# Design review: a nanobody against HypA

The starting design is a nanobody that lays its CDR3 loop along a strand of hydrogenase maturation factor HypA, from a Planctomycetota bacterium. All structures and outcomes here are computed, and no experiment supports them.

Target: MHEFSICRALVDAIVAEMKRVEAPRPFRLVEARVVVGSMRRIVPDILQTAYKIMTKDTPAAGSSLRIIKAPTIVKCGKCGWTGEIEDVFFRCRNCGDTAVELTGGMELYLDNLKIESDEQS

Starting design: QVQLQESGGGLVQSGGSLRLSCAASRNLSLIKEMGWYRQAPGNQRELVASITNDGRTNYVDSVKGRFTISRDIAENTVYLQMNSLNPEDTAVYYCKGDPIAILGDPHYWGKGTQVTVSS

Backbone model:
Amino acid sequence: MHEFSICRALVDAIVAEMKRVEAPRPFRLVEARVVVGSMRRIVPDILQTAYKIMTKDTPAAGSSLRIIKAPTIVKCGKCGWTGEIEDVFFRCRNCGDTAVELTGGMELYLDNLKIESDEQS
Amino acid sequence: QVQLQESGGGLVQSGGSLRLSCAASRNLSLIKEMGWYRQAPGNQRELVASITNDGRTNYVDSVKGRFTISRDIAENTVYLQMNSLNPEDTAVYYCKGDPIAILGDPHYWGKGTQVTVSS
Repeated sequence: MHEFSICRALVDAIVAEMKRVEAPRPFRLVEARVVVGSMRRIVPDILQTAYKIMTKDTPAAGSSLRIIKAPTIVKCGKCGWTGEIEDVFFRCRNCGDTAVELTGGMELYLDNLKIESDEQS
Repeated sequence: QVQLQESGGGLVQSGGSLRLSCAASRNLSLIKEMGWYRQAPGNQRELVASITNDGRTNYVDSVKGRFTISRDIAENTVYLQMNSLNPEDTAVYYCKGDPIAILGDPHYWGKGTQVTVSS
């Protein structure tokens, strides 16, 4: 499934970033926050299910995934308007023209990692 | 979403120094690469210096030895120390941040800060 392929890449990125964290060890991941562009058409429940499965045997086991949707953003080629549109209407909201360039809504990126350490003096 | 705010620009005499700051609203450790770019009138925006989240730095040849990029993770701030400034360094300086992306090529830009070097 589309969500499972994305989740594999996401978990790999999370694990790699956990190895770089400068914090007292051992520590655990509490929450990963991911921003998902609306144009990627990710089903959140499927991604959540994939996350639980794919983190089980990793340093990220037991962590939660927080999914934040990012809007579809376009720039109008005719009038220069930039703004958010509904992802089913590819038209400028200022002039109605269809020559719009997608400038946001296709991204998927790691926004935050929340960790806890076992020991703090 | 991360917001970037530059400061520290201004007017300085040739041979002088300035220190630019770029404050990120959060999560500098999760921004894979931060960079300073500049744009003089009539020119394209060009890279000046960058620093990765693991601390590797890169500089364009024209500023090597004069400019230093650094960061303070605790304050979510990236700095550009600019020494031995000359009139060719006059430009609007922009901060750019590239988050750790799985898909797409997302980035953040600051609004820029003017640096003017007089003779």

Numbering runs sequentially along each chain, not by an antibody scheme. Binder I100, I102 and L103 form backbone hydrogen bonds with target L110 and L108, and their side chains reach neighboring helices. Binder P99, P106 and Y108 gather around target Y109. In CDR1, R26 pairs with target D111 and L30 rests on target N112 and L113, while N53 in CDR2 hydrogen-bonds to target R20.

Each variant is built on and compared with the template, the best design so far, initially the starting design.

## 1. Positions 103 and 104

The binder changes from L to F at position 103 and G to A at position 104. L103 sits against target I6, R40 and L108, while G104 grazes target R40, M106 and E107. Predicted affinity falls sharply. No reliable pose emerges, so crowding by either larger side chain is only a guess.

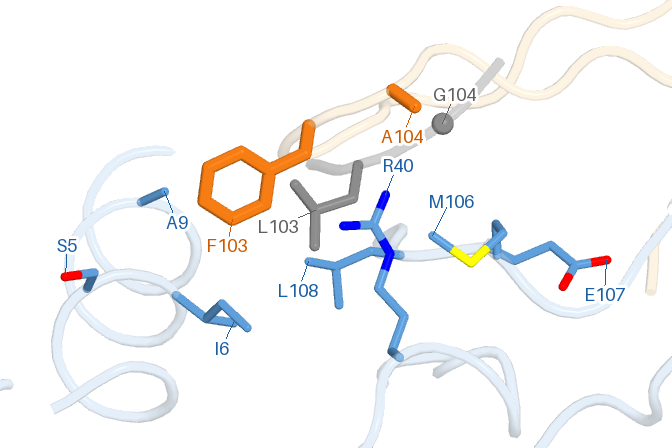
L to F at 103 and G to A at 104 near target I6, R40 and L108, with old side chains gray, new ones orange and target residues blue. In every panel, a dashed line is a polar contact in that particular model; the text follows the consensus of the predictions, so the two can differ.

## 2. Positions 99 and 103

This variant combines P to L at position 99, beside target Y109, with L to V at position 103, among target I6, R40 and L108. It ranks far worse. L99 still meets target Y109, but V103 keeps only its packing against target L108, without the backbone hydrogen bond. Binder Y108 also loses its hydrogen bond to target Y109. Valine may be too short, though both mutations could contribute.

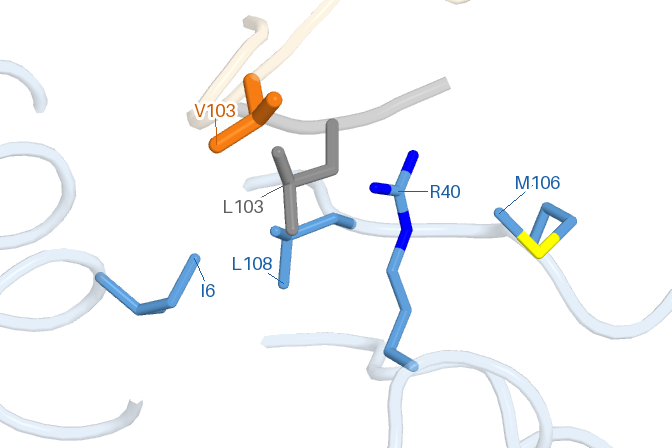
L to V at 103, with target I6, R40, M106 and L108.

## 3. Positions 99 and 103

P to I at position 99 alters a contact with target Y109, and L to Y at position 103 alters those with target I6, R40 and L108. The calculation strongly disfavors the pair. The binder cannot be placed with confidence. As in variant 1, a ring at 103 may be too bulky, but neither variant tests it alone.

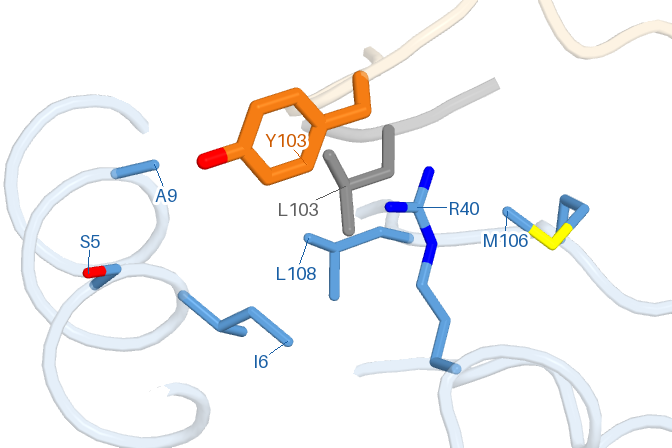
L to Y at 103, with target I6, A9, R40 and L108.

## 4. Positions 102 and 108

The mutations are I to V at position 102 and Y to K at position 108. Binder I102 nestles against target A9, L10 and L108, and binder Y108 packs against and hydrogen-bonds to target Y109. Computed binding goes down steeply. There is no dependable structure to inspect, but lost nonpolar surface at either site is a plausible cause.

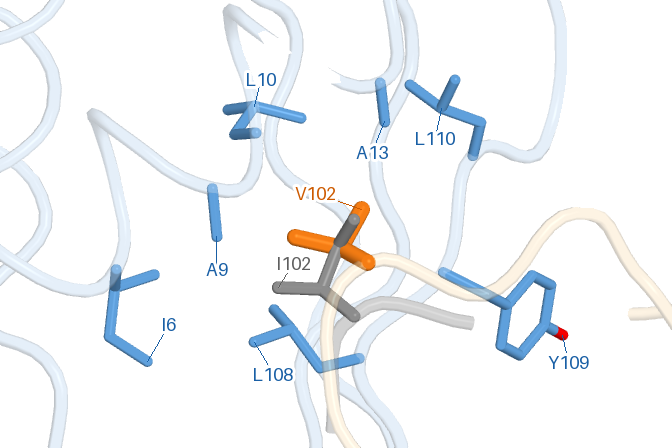
I to V at 102, with target A9, L10, A13 and L108.

## 5. Position 103

L to I at position 103 reshapes the side chain touching target I6, R40 and L108. The variant comes out behind in the prediction. Isoleucine keeps those partners and the backbone hydrogen bond, so the contacts do not explain the loss. Branching nearer the backbone may fit less comfortably.

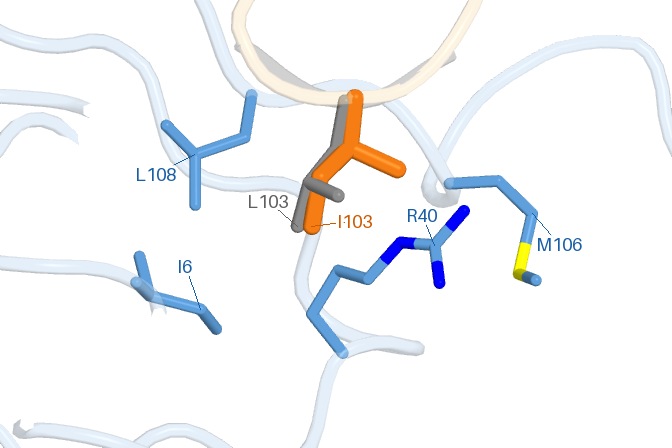
L to I at 103, with target I6, R40, M106 and L108.

## 6. Position 108

Y to S at position 108 replaces the binder tyrosine that leans on and hydrogen-bonds to target Y109. Predicted affinity falls a long way, and the pose becomes uncertain. Serine retains a hydroxyl, so the ring's reach and packing surface are probably what is missed.

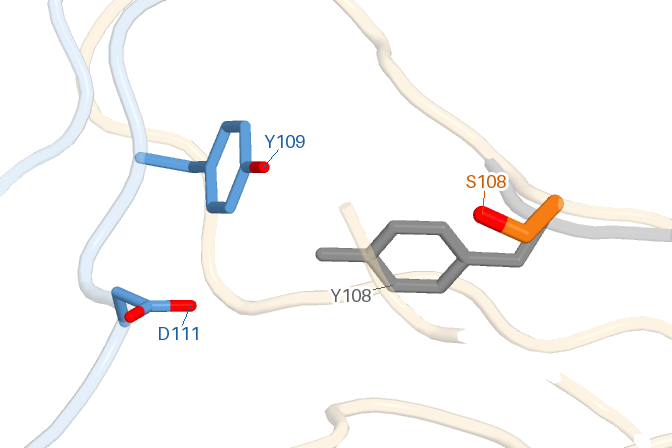
Y to S at 108, laid onto the template's pose beside target Y109 and D111.

## 7. Position 54

D to E at position 54 lengthens a CDR2 residue that only brushes target R20. The ranking is essentially unchanged, and the template stays. E54 finds no lasting partner on the target, suggesting that this acid's length matters little.

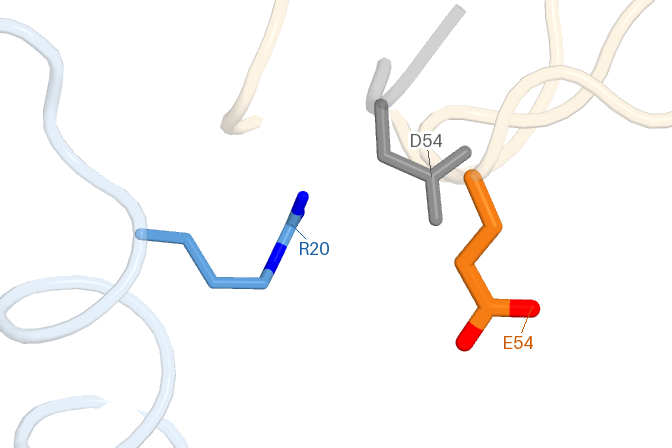
D to E at 54, with target R20.

## 8. Position 99

P to L at position 99, the proline against target Y109, is now made alone. Computed binding goes down. L99 keeps that contact, but others shift: binder R26 gains contacts with target D111 and binder I102 reaches target Y109, while binder L30 leaves target L113 and binder L103 leaves target I6. Leucine may change how the whole binder seats.

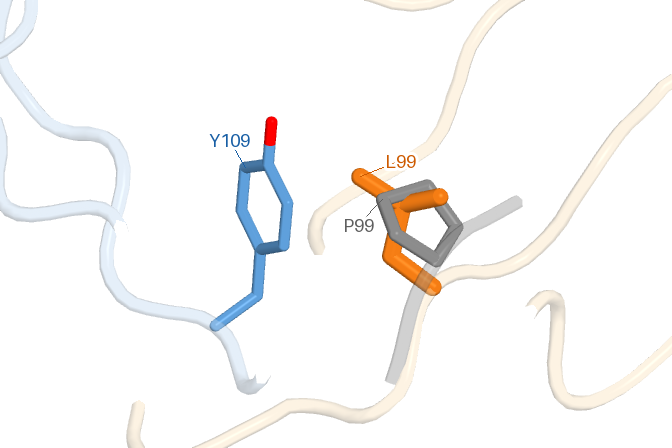
P to L at 99, with target Y109.

## 9. Position 104

G to V at position 104 adds a side chain where the binder skims target R40, M106 and E107. The variant ranks much worse and yields no trustworthy pose. The loop may need glycine's small size or its unusual backbone angles.

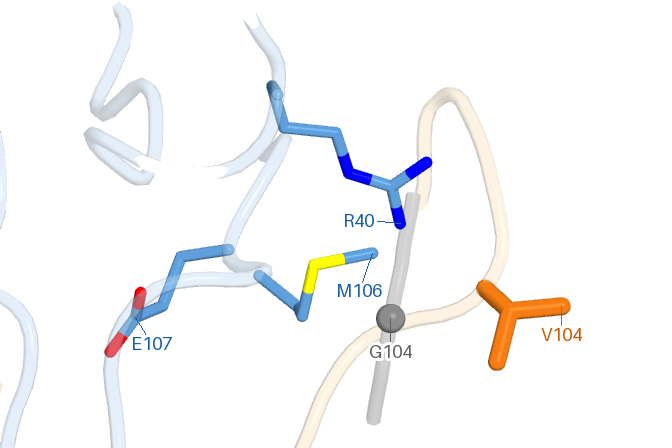
G to V at 104, with target R40, M106 and E107.

## 10. Positions 103 and 106

L to Q at position 103 comes with P to I at position 106. The leucine touches target I6, R40 and L108, and the proline target E107 and Y109. Predicted affinity holds about level, and neither mutation is carried forward.

Q103 hydrogen-bonds to target R40 and still rests on target L108, but loses the backbone bond there and the contact with target I6. I106 keeps proline's partners, while binder Y108 loses its hydrogen bond. The new polar contacts may offset these losses.

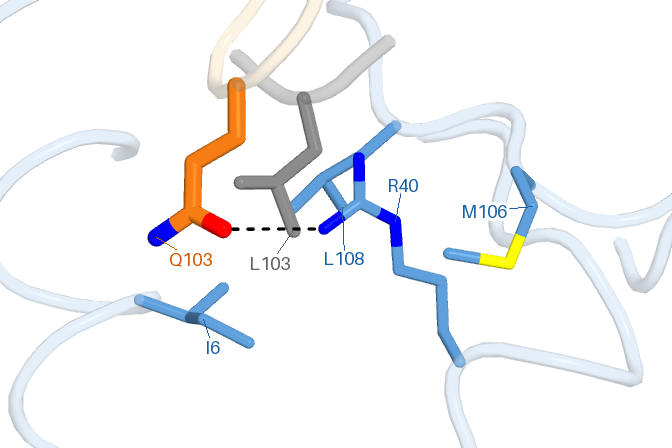
L to Q at 103, with target I6, R40, M106 and L108.

## 11. Positions 26 and 103

R to K at position 26 joins L to I at position 103. Binder R26 forms a salt bridge with target D111, close to the likewise positive target R33, and binder L103 meets target I6, R40 and L108. The pair is disfavored by the calculation. I103 preserves leucine's contacts, whereas K26 loses the salt bridge and stays near R33. That looks unfavorable, but I103 alone also ranks worse, so lysine's share is unclear.

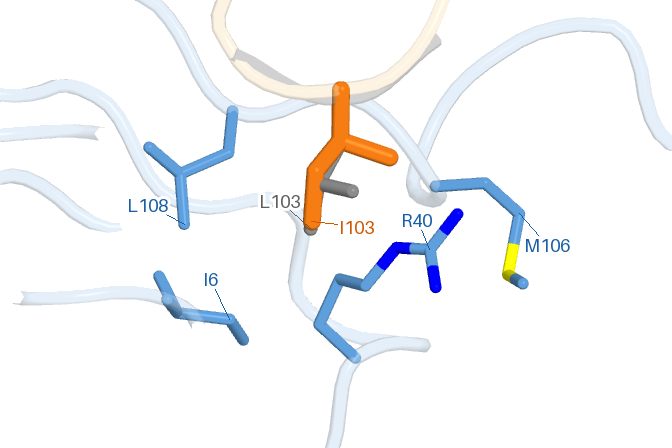
L to I at 103, beside target I6, R40, M106 and L108.

## 12. Position 104

G to L at position 104 replaces the glycine lightly touching target R40, M106 and E107. The variant comes out far behind in the prediction, with no convincing placement. Since valine fares similarly, the likely problem is losing glycine rather than a particular side-chain shape.

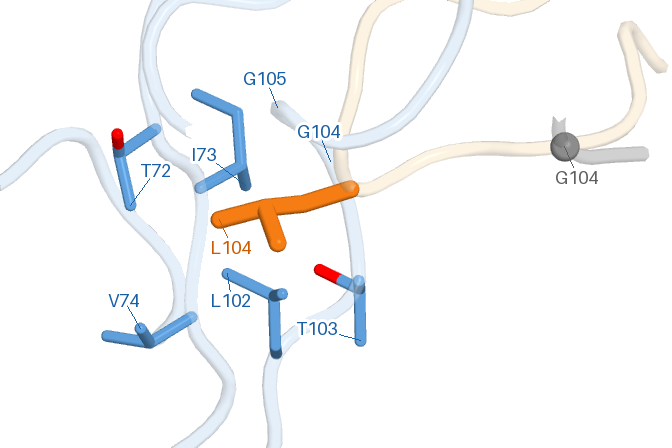
G to L at 104, laid onto the template's pose, with target T72, I73, V74 and L102 to G105.

## 13. Position 100

I to V at position 100 shortens the side chain lying against target E17 and L110. Computed binding goes down markedly. V100 retains both partners and the backbone hydrogen bond, and only binder P106's contact with target E107 disappears. That hardly explains so large a drop, though looser packing may contribute.

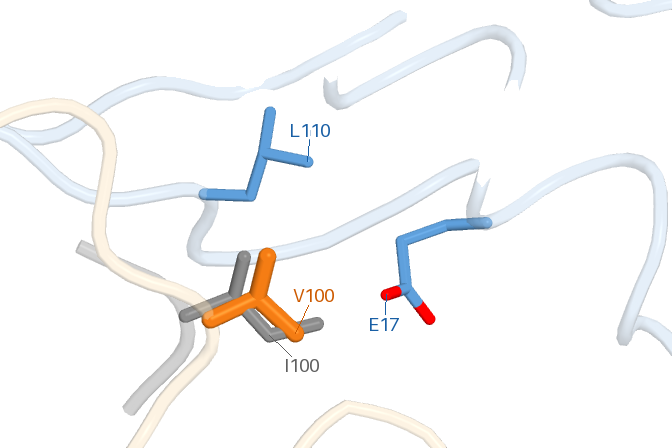
I to V at 100, with target E17 and L110.

## 14. Positions 53 and 99

N to T at position 53 changes the hydrogen-bond partner of target R20, and P to D at position 99 changes a neighbor of target Y109. The result ranks far worse. With no credible pose and neither mutation tested alone, the cause remains open.

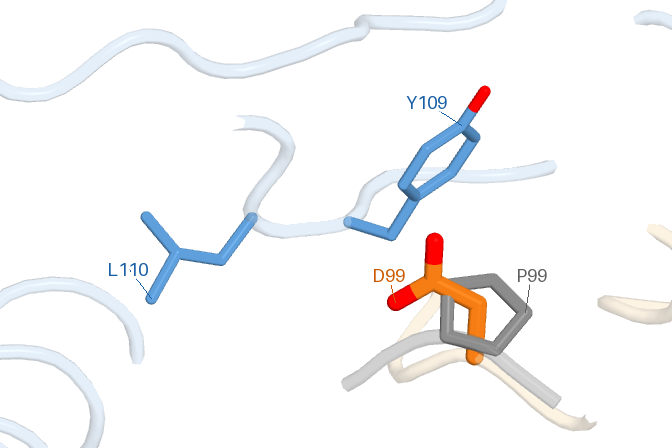
P to D at 99, laid onto the template's pose near target Y109 and L110.

## 15. Position 100

I to G at position 100 removes the side chain that meets target E17 and L110. Predicted affinity falls heavily, and the model settles on no clear pose. Glycine probably gives up hydrophobic packing and loosens the backbone that pairs with the target strand.

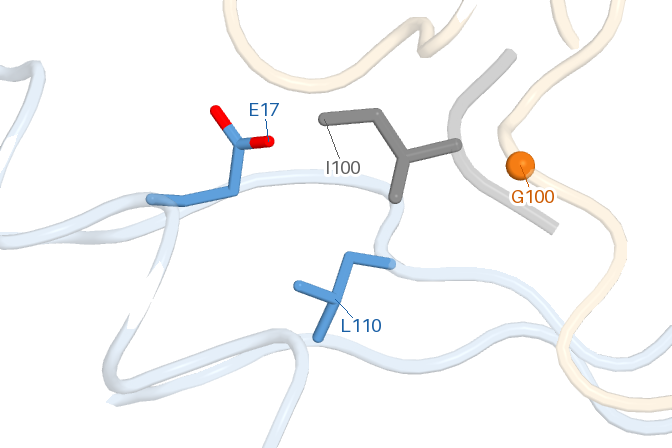
I to G at 100, with target E17 and L110.

## 16. Position 30

L to M at position 30 changes the CDR1 residue resting on target N112 and L113. The variant comes out ahead in the prediction and becomes the template. M30 keeps both contacts and also reaches target L110. Its longer, flexible chain likely extends the hydrophobic patch that binder I100 already uses.

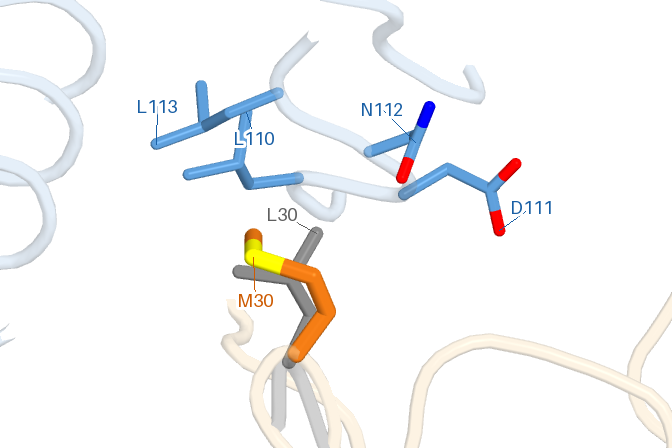
L to M at 30, with target L110, D111, N112 and L113.

## 17. Positions 99 and 103

On the M30 template, P to E at position 99 accompanies L to Q at position 103. The proline touches target Y109, and the leucine target I6, R40 and L108. Predicted affinity rises, and both mutations are kept.

E99 stays against target Y109. Q103 hydrogen-bonds to target R40 while keeping both the packing and the backbone bond with target L108. Binder Q1 and I102 gain contacts with target Y109, and binder R26 bonds to the backbone of target D111. Binder P106 leaves target E107, and binder Y108 loses its hydrogen bond. Engaging R40 with the strand pairing intact may explain the gain, but neither mutation is isolated.

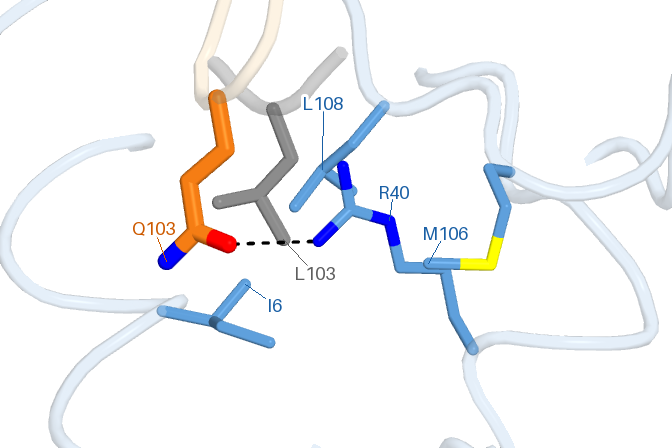
L to Q at 103, beside target I6, R40, M106 and L108.

## What the predictions favor

The best design is variant 17, carrying M30, E99 and Q103. It ranks far better than the start, and its interface is modelled with confidence.

Final design: QVQLQESGGGLVQSGGSLRLSCAASRNLSMIKEMGWYRQAPGNQRELVASITNDGRTNYVDSVKGRFTISRDIAENTVYLQMNSLNPEDTAVYYCKGDEIAIQGDPHYWGKGTQVTVSS

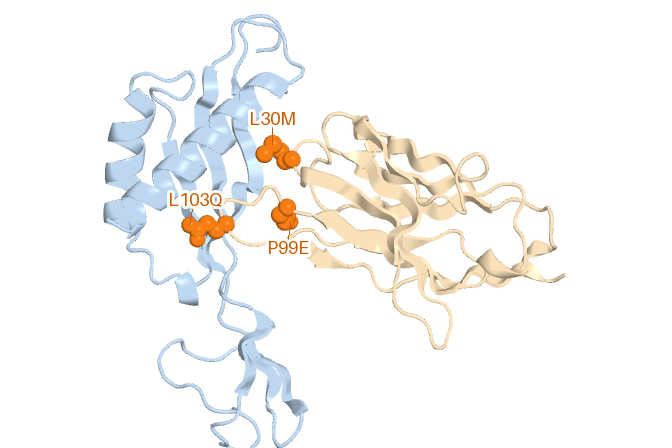
The whole final complex, with the target pale blue, the binder pale orange and side chains that differ from the start as orange spheres.

The predictions favor a CDR3 whose backbone pairs with target L108 and L110. Binder I100 needs its full hydrophobic side chain, and I102 is worth keeping against target A9 and L10, although it is never changed alone. Glycine suits position 104, and tyrosine suits 108, probably for its ring, since the final design lacks its hydrogen bond to target Y109.

Around that core, the calculation prefers methionine at 30, reaching target L110, and glutamine at 103, facing target R40, when paired with glutamate at 99. The best design also retains R26 for its salt bridge to target D111, and N53 for polar contacts with target E17 and R20.

The predictions argue against smaller residues at 100, valine or leucine at 104, serine at 108, leucine at 99 and isoleucine at 103. Valine and aromatic rings at 103 also look unpromising, though that evidence comes only from paired mutations.